A tryptophan sits on one helix of this target, a DUF86 domain-containing protein from Armatimonadota, with isoleucines and acidic residues close by. That mix of greasy and charged surface is the site our nanobody faces. The structures and effects described here come from a model: they are plausible predictions, not measurements.

The target: MRPETAAALFDMSRAAERIAEVMYGVTLEGFRSQWIIQSAVERQFEILGEALVRVREFERPIYERIPDAAKIIGLRNIIIHGYDSVDPAILWAIVEDRLGELRALLEALLEEARKQGL

The starting nanobody: QVQLQESGGGLVQPGGSLRLSCAASGSISEILLMGWYRQVPGKERELVATISSRGSTYFADSARGRFTISRGNAKNTVYLQMNNLKPEDTAVYYCWSFTSFEDFEKTWGQGTQVTVSS

Predicted complex (target, then binder):
């Protein structure tokens, strides 16, 4: 694994952790009513998607192991270009349904990097 | 691909009740969200209610306390129970779903007319 890939995976893991922390115990109703939490989650998805583009650029075999990778990059693009079009309920559903699996995989990939002295 | 079919609309007196149904078909295993919007002619579509695949719900203020949303036994059908209907509830009611986050767009049904008048 390249050092640049490991650094990008770390940035992804940190962003995903921040999303999980801020969303802990947050209901769909709670999330939809709290613009500050929405903004924080959106920013972390933007960071996550930007780091994932670097993983794809530097090491495509690692990118291909990440579930929903193209969808996460697509979400970042929508967030950057279309604030009015992103339904908070969609963001909440992605976090509830998909974030846990992504976090587990990122931890496994970072363990591989540590075993290689990265 | 998901297809949505609404039913249960009609004419009702003020204070009455209606139950709308939305049946999903096609690639239904990927549905993350379902719900209802409504549209009064000359106005934008208004969110009414949302239900997640895990049963979490959201209601707009205009519906809260009068409407309930539930899923059918097969989980491919969503119901909107509307109680204590008022003339301002007159609209075309659209079922919607979110199944894939490749493009982050809602899938829409054709709509069902609800008319509340004496």
């Amino acid at each position: 694994m390249r050092p640049e890939t490991a650094a990008a995976l770390f940035d992804m893991s940190r962003a995903a952790e921040r999303i999980a922390e801020v969303m802990y115990g947050v209901t769909l109703e709670g999330f939809r009513s709290q613009w500050i939490i929405q903004s924080a989650v959106e920013r972390q998805f933007e960071i996550l998607g930007e780091a994932l583009v670097r993983v794809r650029e530097f090491e495509r075999p690692i990118y291909e192991r990440i579930p929903d990778a193209a969808k996460i990059i697509g979400l970042r693009n929508i967030i950057i270009h279309g604030y009015d079009s992103v339904d908070p309920a969609i963001l909440w559903a992605i976090v509830e349904d998909r974030l846990g699996e992504l976090r587990a995989l990122l931890e496994a990939l970072l363990e591989e990097a540590r075993k290689q002295g990265l | 691909q998901v297809q949505l079919q609404e039913s249960g609309g009609g004419l009702v007196q003020p204070g009455g009740s209606l139950r709308l149904s939305c049946a999903a078909s096609g690639s239904i295993s990927e549905i993350l969200l379902m719900g209802w919007y409504r549209q009064v002619p000359g106005k934008e579509r208004e969110l009414v209610a949302t239900i997640s695949s895990r049963g979490s719900t959201y209601f707009a203020d205009s519906a809260r306390g009068r409407f309930t949303i539930s899923r059918g036994n097969a989980k491919n059908t969503v119901y909107l129970q509307m109680n204590n209907l008022k003339p301002e509830d007159t609209a075309v009611y659209y079922c919607w779903s979110f199944t894939s986050f490749e493009d982050f767009e809602k899938t829409w049904g054709q709509g069902t007319q609800v008319t509340v008048s004496s």

Residues are numbered sequentially along each chain, not by an antibody scheme. Each step makes replacements in the template, the best nanobody so far, and is compared with it.

## Step 1: Ser100

We begin with leucine in place of the binder's Ser100, a CDR3 residue with no steady hold on the target. Predicted binding is improved, and Leu100 joins the template.

The leucine lies against the target's Lys71, Ile94 and Arg98. Lysine and arginine have hydrocarbon stems beneath their charged tips, so all three probably offer it nonpolar surface. The binder's Phe101 gives up Ile94 and Arg98, while CDR2 gains hydrogen bonds to the target's Glu96 and Asp97.

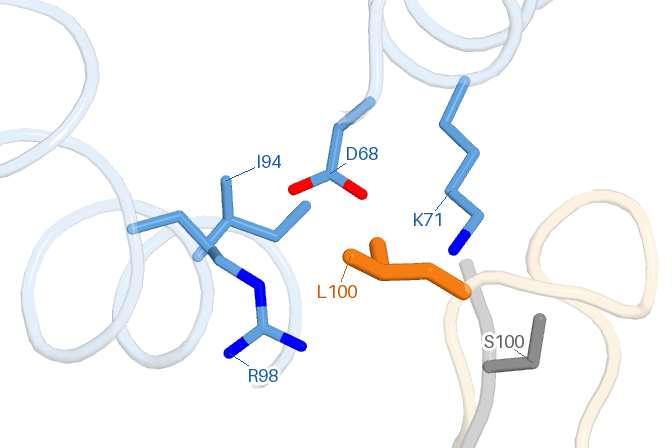
Leucine in place of Ser100 with the target's Asp68, Lys71, Ile94 and Arg98, the old side chain in gray, the new in orange and the target in blue. Throughout, dashed lines are the polar contacts of just the one model drawn; only those that persist from model to model count as bonds in the text.

## Step 2: Leu32, Leu33 and Phe98

Valine replaces Leu32 and tyrosine replaces Leu33 in CDR1, while isoleucine replaces Phe98 in CDR3. On the target, Leu32 touches Asp97, Leu33 covers Ala89, Ile90 and Ala93, and Phe98 meets Ile90.

The combination is predicted to be very harmful, and the model cannot place the binder reliably. Reshaping so much of the surface facing one helix may spoil the fit, though no single replacement can be blamed.

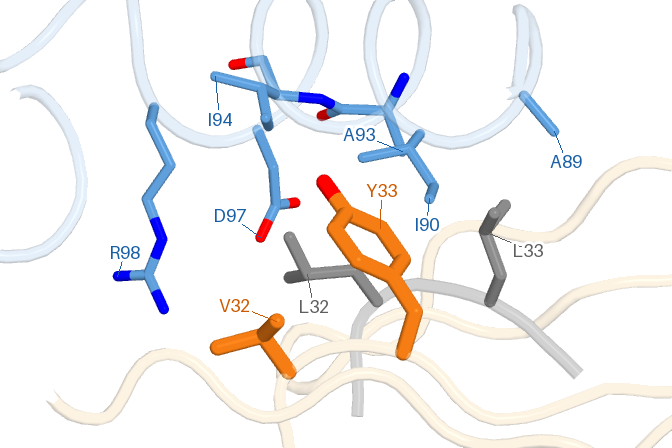
Tyrosine at 33 and valine at 32, with target residues including Ala89, Ile90, Ala93 and Asp97.

## Step 3: Arg54, Tyr58 and Phe98

Here glutamate replaces Arg54, arginine replaces Tyr58 and tyrosine replaces Phe98. In CDR2, Arg54 hydrogen-bonds to the backbone of the target's Glu96 and forms a salt bridge with Asp97, while Tyr58 rests on Leu28, Glu29 and Arg32. Phe98 contacts the target's Ile90.

Predicted binding is sharply reduced, with no dependable pose. Charge repulsion could contribute: Glu54 would face the target's acids, and Arg58 its Arg32.

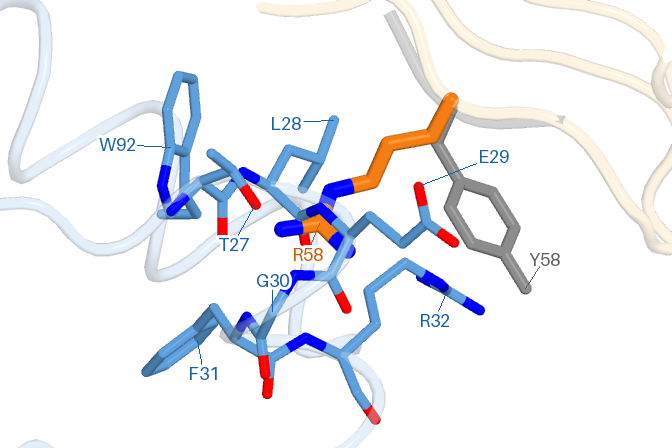
Arginine in place of Tyr58, laid onto the earlier pose, with target residues including Leu28, Glu29 and Arg32.

## Step 4: Leu32, Leu100 and Asp103

Phenylalanine goes in for Leu32, valine for Leu100 and asparagine for Asp103. Leu32 contacts the target's Asp97, Leu100 meets Lys71, Ile94 and Arg98, and Asp103, in CDR3, grazes Ile78.

Together they are predicted to destabilize the complex severely, leaving the binder's position uncertain. A ring may crowd position 32, or valine may fall short at 100.

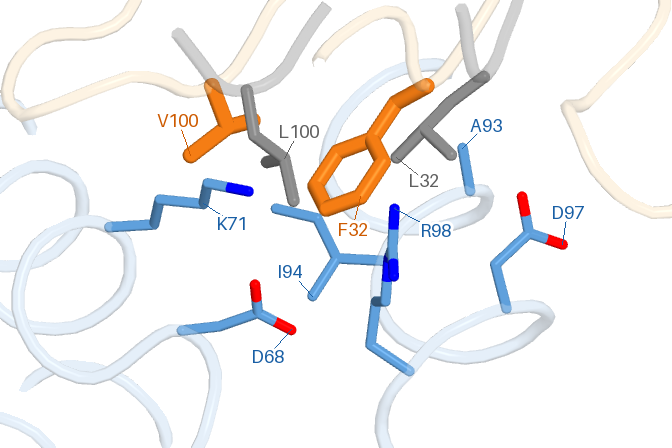
Phenylalanine at 32 and valine at 100, with target residues including Lys71, Ile94, Asp97 and Arg98.

## Step 5: Arg54, Leu100 and Phe101

This step puts lysine in place of Arg54, glutamate in place of Leu100 and tryptophan in place of Phe101. Arg54 holds the target's Glu96 and Asp97, Leu100 lies on Lys71, Ile94 and Arg98, and Phe101 only brushes Lys71.

Predicted binding is reduced. Trp101 spreads over the target's Asp68, Lys71, Ile72, Leu75 and Ile94. Glu100 forms salt bridges with Lys71 and Arg98 but sits near the like-charged Asp68, and Lys54 lacks the arginine's hydrogen bond and salt bridge. These costs may outweigh the added contact.

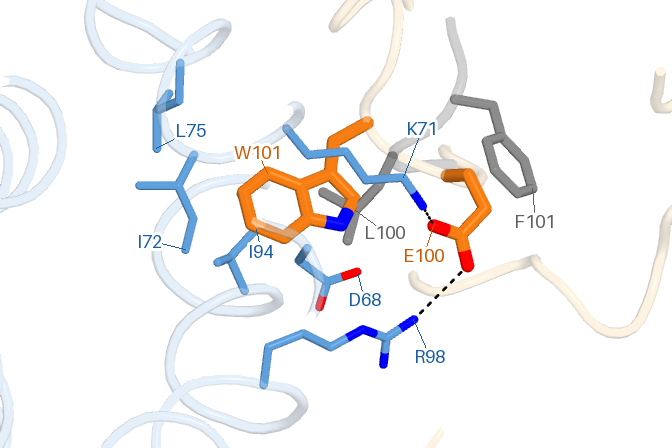
Glutamate at 100 and tryptophan at 101, with the target's Asp68, Lys71, Ile72, Leu75, Ile94 and Arg98.

## Step 6: Ser56

Next comes aspartate in place of Ser56, a CDR2 residue that leans on the target's Trp92 and hydrogen-bonds to Glu96. This is predicted to stabilize the complex, so Asp56 is carried forward.

The aspartate keeps the Trp92 contact, but the loop's hydrogen bonds from positions 52, 53 and 56 disappear. The binder's Thr50 now meets the target's Leu28, Ser52 meets Trp92, and Arg54 moves its salt bridge from Asp97 to Glu96. The benefit may come from this reseating of the loop.

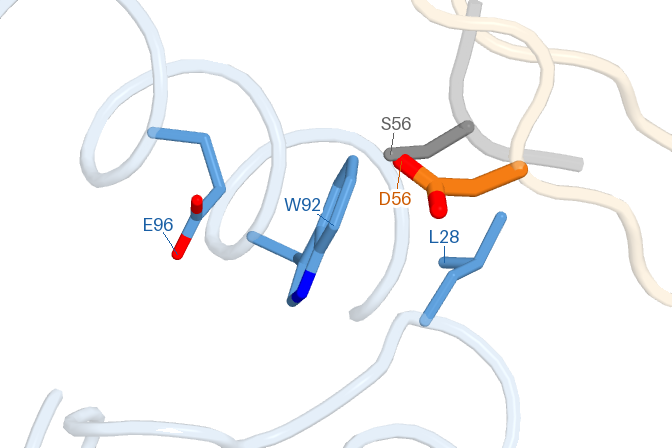
Aspartate in place of Ser56, with the target's Leu28, Trp92 and Glu96.

## Step 7: Trp96

Asparagine replaces the binder's Trp96, at the base of CDR3, where it just reaches the target's Asp87. The predicted harm is large, and no convincing pose emerges.

So faint a contact does not explain the result. Perhaps the ring supports the nanobody's own loop.

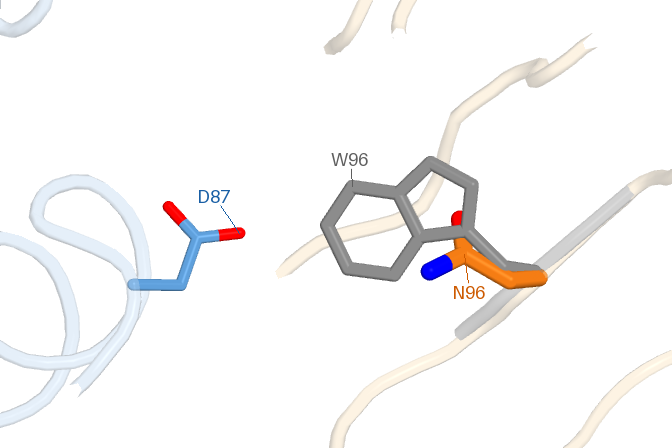
Asparagine in place of Trp96, laid onto the earlier pose, with the target's Asp87.

## Step 8: Tyr58

Proline takes the place of Tyr58, whose ring lies across the target's Leu28, Glu29 and Arg32. Predicted binding falls steeply, and the model no longer settles on an arrangement.

Proline removes a broad contact surface and restricts the backbone, and either could matter.

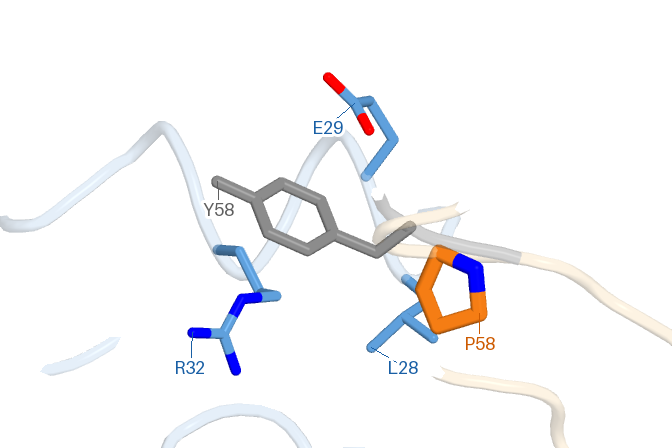
Proline in place of Tyr58, laid onto the earlier pose, with the target's Leu28, Glu29 and Arg32.

## Step 9: Arg54

Now tyrosine stands in for Arg54, the salt-bridge partner of the target's Glu96. The replacement is predicted to be very harmful, with no reliable placement of the binder.

A neutral ring cannot pair with an acid as arginine does. The lysine in step 5 also missed the salt bridge, so arginine's reach and shape may matter alongside its charge.

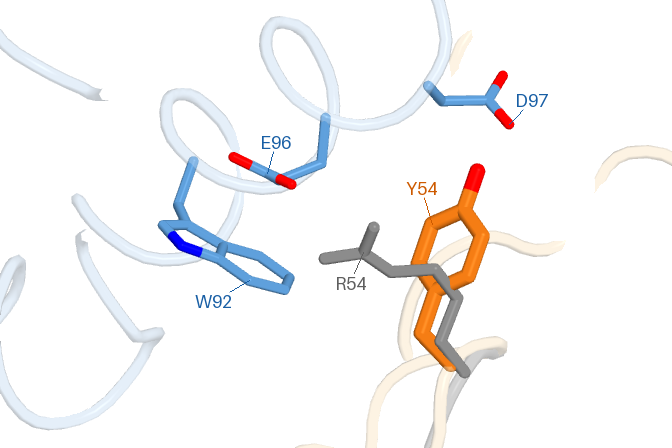
Tyrosine in place of Arg54, laid onto the earlier pose, with the target's Trp92, Glu96 and Asp97.

## Step 10: Leu32

Isoleucine replaces Leu32, which by now touches the target's Ala93 and Asp97. The complex is predicted to be strongly destabilized.

Ile32 keeps Ala93 but loses Asp97, and the binder's Phe98 slips off the target's Ile94. Isoleucine has the same atoms as leucine but branches nearer the backbone, which suggests that shape matters here.

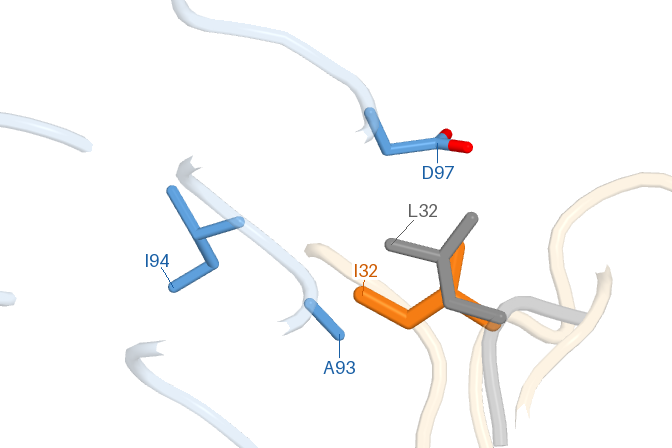
Isoleucine in place of Leu32, with the target's Ala93, Ile94 and Asp97.

## Step 11: Leu32 again

The same leucine, against the target's Ala93 and Asp97, becomes tyrosine. Predicted binding is greatly reduced, and the pose becomes uncertain.

The ring is probably too bulky. Every variant with a smaller, differently branched or aromatic residue here fares badly, consistent with a snug fit for leucine.

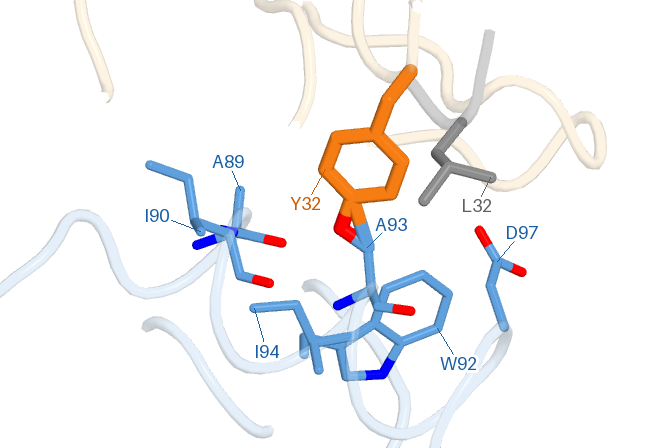
Tyrosine in place of Leu32, with target residues including Ala93, Ile94 and Asp97.

## Step 12: Arg54, Phe101 and Lys106

Tyrosine replaces Arg54, leucine replaces Phe101 and methionine replaces Lys106 in CDR3. Arg54 and Lys106 form salt bridges with the target's Glu96 and Asp87 respectively, and Phe101 skims Lys71.

The set is predicted to be harmful. The binder adopts a different pose, with Tyr54 on the target's Trp35, Met106 on Glu21 and Val22, and Leu101 without a steady partner. The lost charge pairs may have helped hold the original orientation.

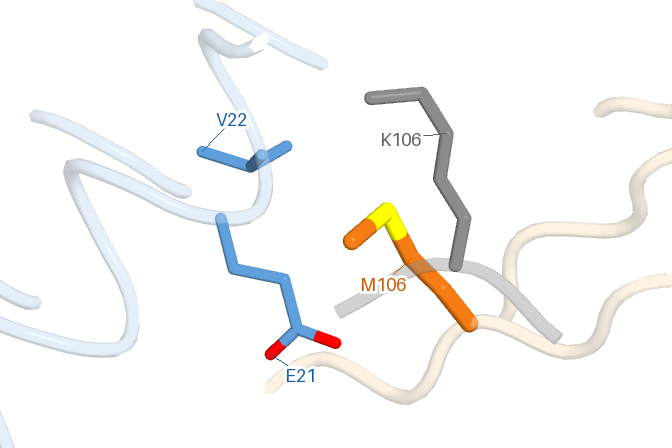
Methionine in place of Lys106, with the old binder laid onto the new pose beside the target's Glu21 and Val22.

## Step 13: Phe98, Leu100 and Phe104

In CDR3, isoleucine replaces Phe98, arginine replaces Leu100 and glycine replaces Phe104. Phe98 covers the target's Ile90 and Ile94. Leu100 touches Lys71, Ile94 and Arg98, with a backbone hydrogen bond to Lys71. Phe104 nestles among Lys71, Gly74, Leu75, Ile78 and Ile94.

Predicted binding drops drastically, leaving no trustworthy pose. Glycine strips away a large hydrophobic contact, and arginine would bring positive charge to a positive patch. Both are plausible causes.

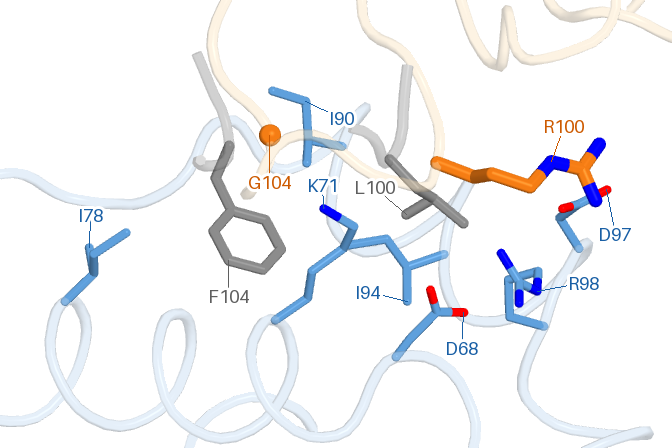
Glycine at 104 and arginine at 100, laid onto the earlier pose, with target residues including Lys71, Ile78, Ile94 and Arg98.

## Step 14: Glu30, Phe98 and Phe101

Glycine replaces Glu30 in CDR1, tyrosine replaces Phe98 and tryptophan replaces Phe101. Glu30 has no lasting target contact, Phe98 rests on the target's Ile90 and Ile94, and Phe101 lightly touches Lys71.

The trio is predicted to be helpful, and all three enter the template. Trp101 lies against the target's Asp68, Lys71, Ile72 and Ile94, hydrogen-bonding to Asp68 and, through the backbone, to Lys71. Leu100 gives up Lys71 and Ile94, Tyr98 keeps only Ile90, and Gly30 stays clear of the target.

Tryptophan's larger ring and hydrogen-bond donor offer an appealing explanation, but its effect is never isolated. Both Tyr98 and Trp101 appear in earlier, poorer variants, so a combination's result need not apply to each member.

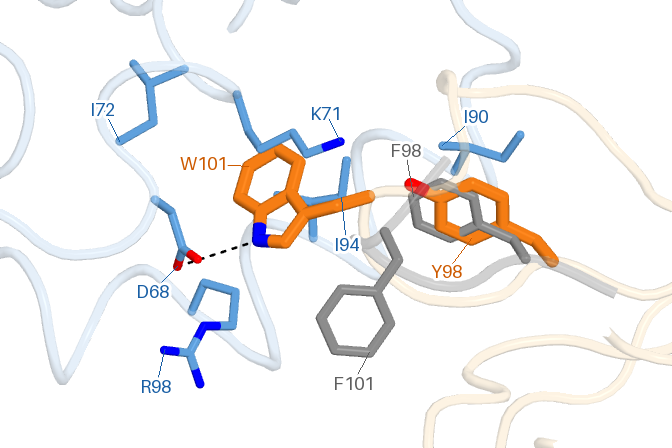
Tryptophan at 101 and tyrosine at 98, with the target's Asp68, Lys71, Ile72, Ile90, Ile94 and Arg98.

## Step 15: Glu102

Aspartate replaces Glu102, a CDR3 residue that currently has no steady target partner. Predicted binding is essentially unchanged, and the template keeps its glutamate.

Asp102 finds no partner either, so shortening the acid probably matters little.

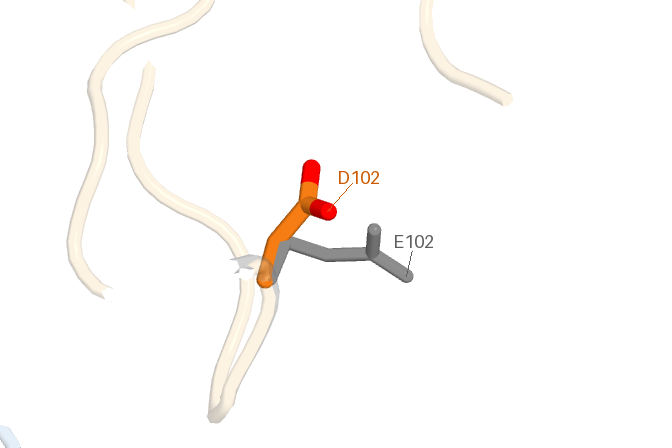
Aspartate in place of Glu102, with no target residue close enough to draw.

## Step 16: Ser53

Lysine goes in for Ser53, a CDR2 residue now without consistent target contact. It is predicted to stabilize the complex and is kept.

Lys53 only grazes the target's Asp97, though its charge may suit this acidic stretch. Elsewhere, the binder's Leu32 gains the target's Ile94, Trp101 gains Leu75 and Asp103 gains Ile78. Trp101 loses its backbone hydrogen bond to Lys71, and Phe104 leaves Gly74 and Ile94. These mixed shifts give no clear single cause.

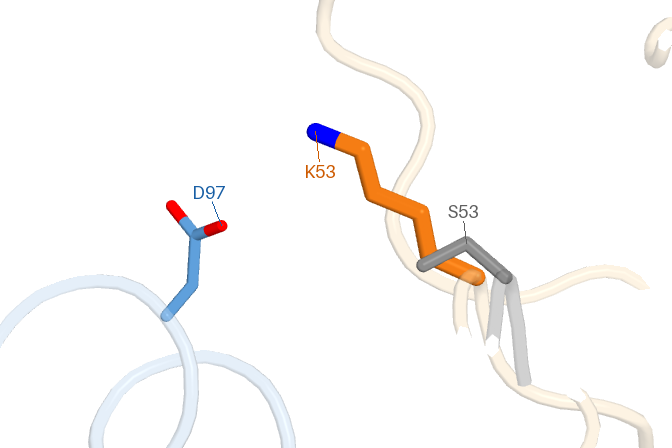
Lysine in place of Ser53, with the target's Asp97.

## The resulting nanobody

The best design carries Gly30, Lys53, Asp56, Tyr98, Leu100 and Trp101. Its modelled interface is confident, and its predicted binding is greatly improved over the start.

Its sequence: QVQLQESGGGLVQPGGSLRLSCAASGSISGILLMGWYRQVPGKERELVATISKRGDTYFADSARGRFTISRGNAKNTVYLQMNNLKPEDTAVYYCWSYTLWEDFEKTWGQGTQVTVSS

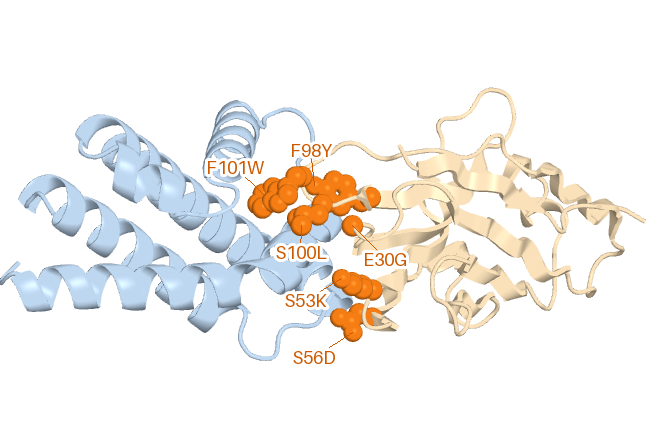
The final complex, with the target in pale blue, the binder in pale orange and side chains that differ from the start as orange spheres.

## What this target wants

The predictions favor close hydrophobic cover of the target's helices. The binder's Leu32, Leu33 and an aromatic ring at 98 cover the stretch from Ala89 to Asp97, with leucine specifically preferred at 32. Leu100 meets the target's Ile94 and Arg98, Trp101 reaches Asp68, Lys71, Ile72 and Leu75, and Phe104 sits among Leu75, Ile78, Ile79, Val86, Ile90 and Leu91. In CDR2, Asp56 lies by the target's Trp92 and Tyr58 spans Leu28, Glu29 and Arg32.

Around this core, the predictions favor positive side chains facing the target's acids: Arg54 with Glu96, framework Arg64 with Glu29, Lys106 with Asp87, and Lys53 near Asp97.

They argue against reshaping Leu32, removing Arg54, putting proline at 58 or swapping the binder's Trp96 for asparagine, despite its slight contact. A charge at 100 and glycine at 104 also look unfavorable, though those are seen only in combinations.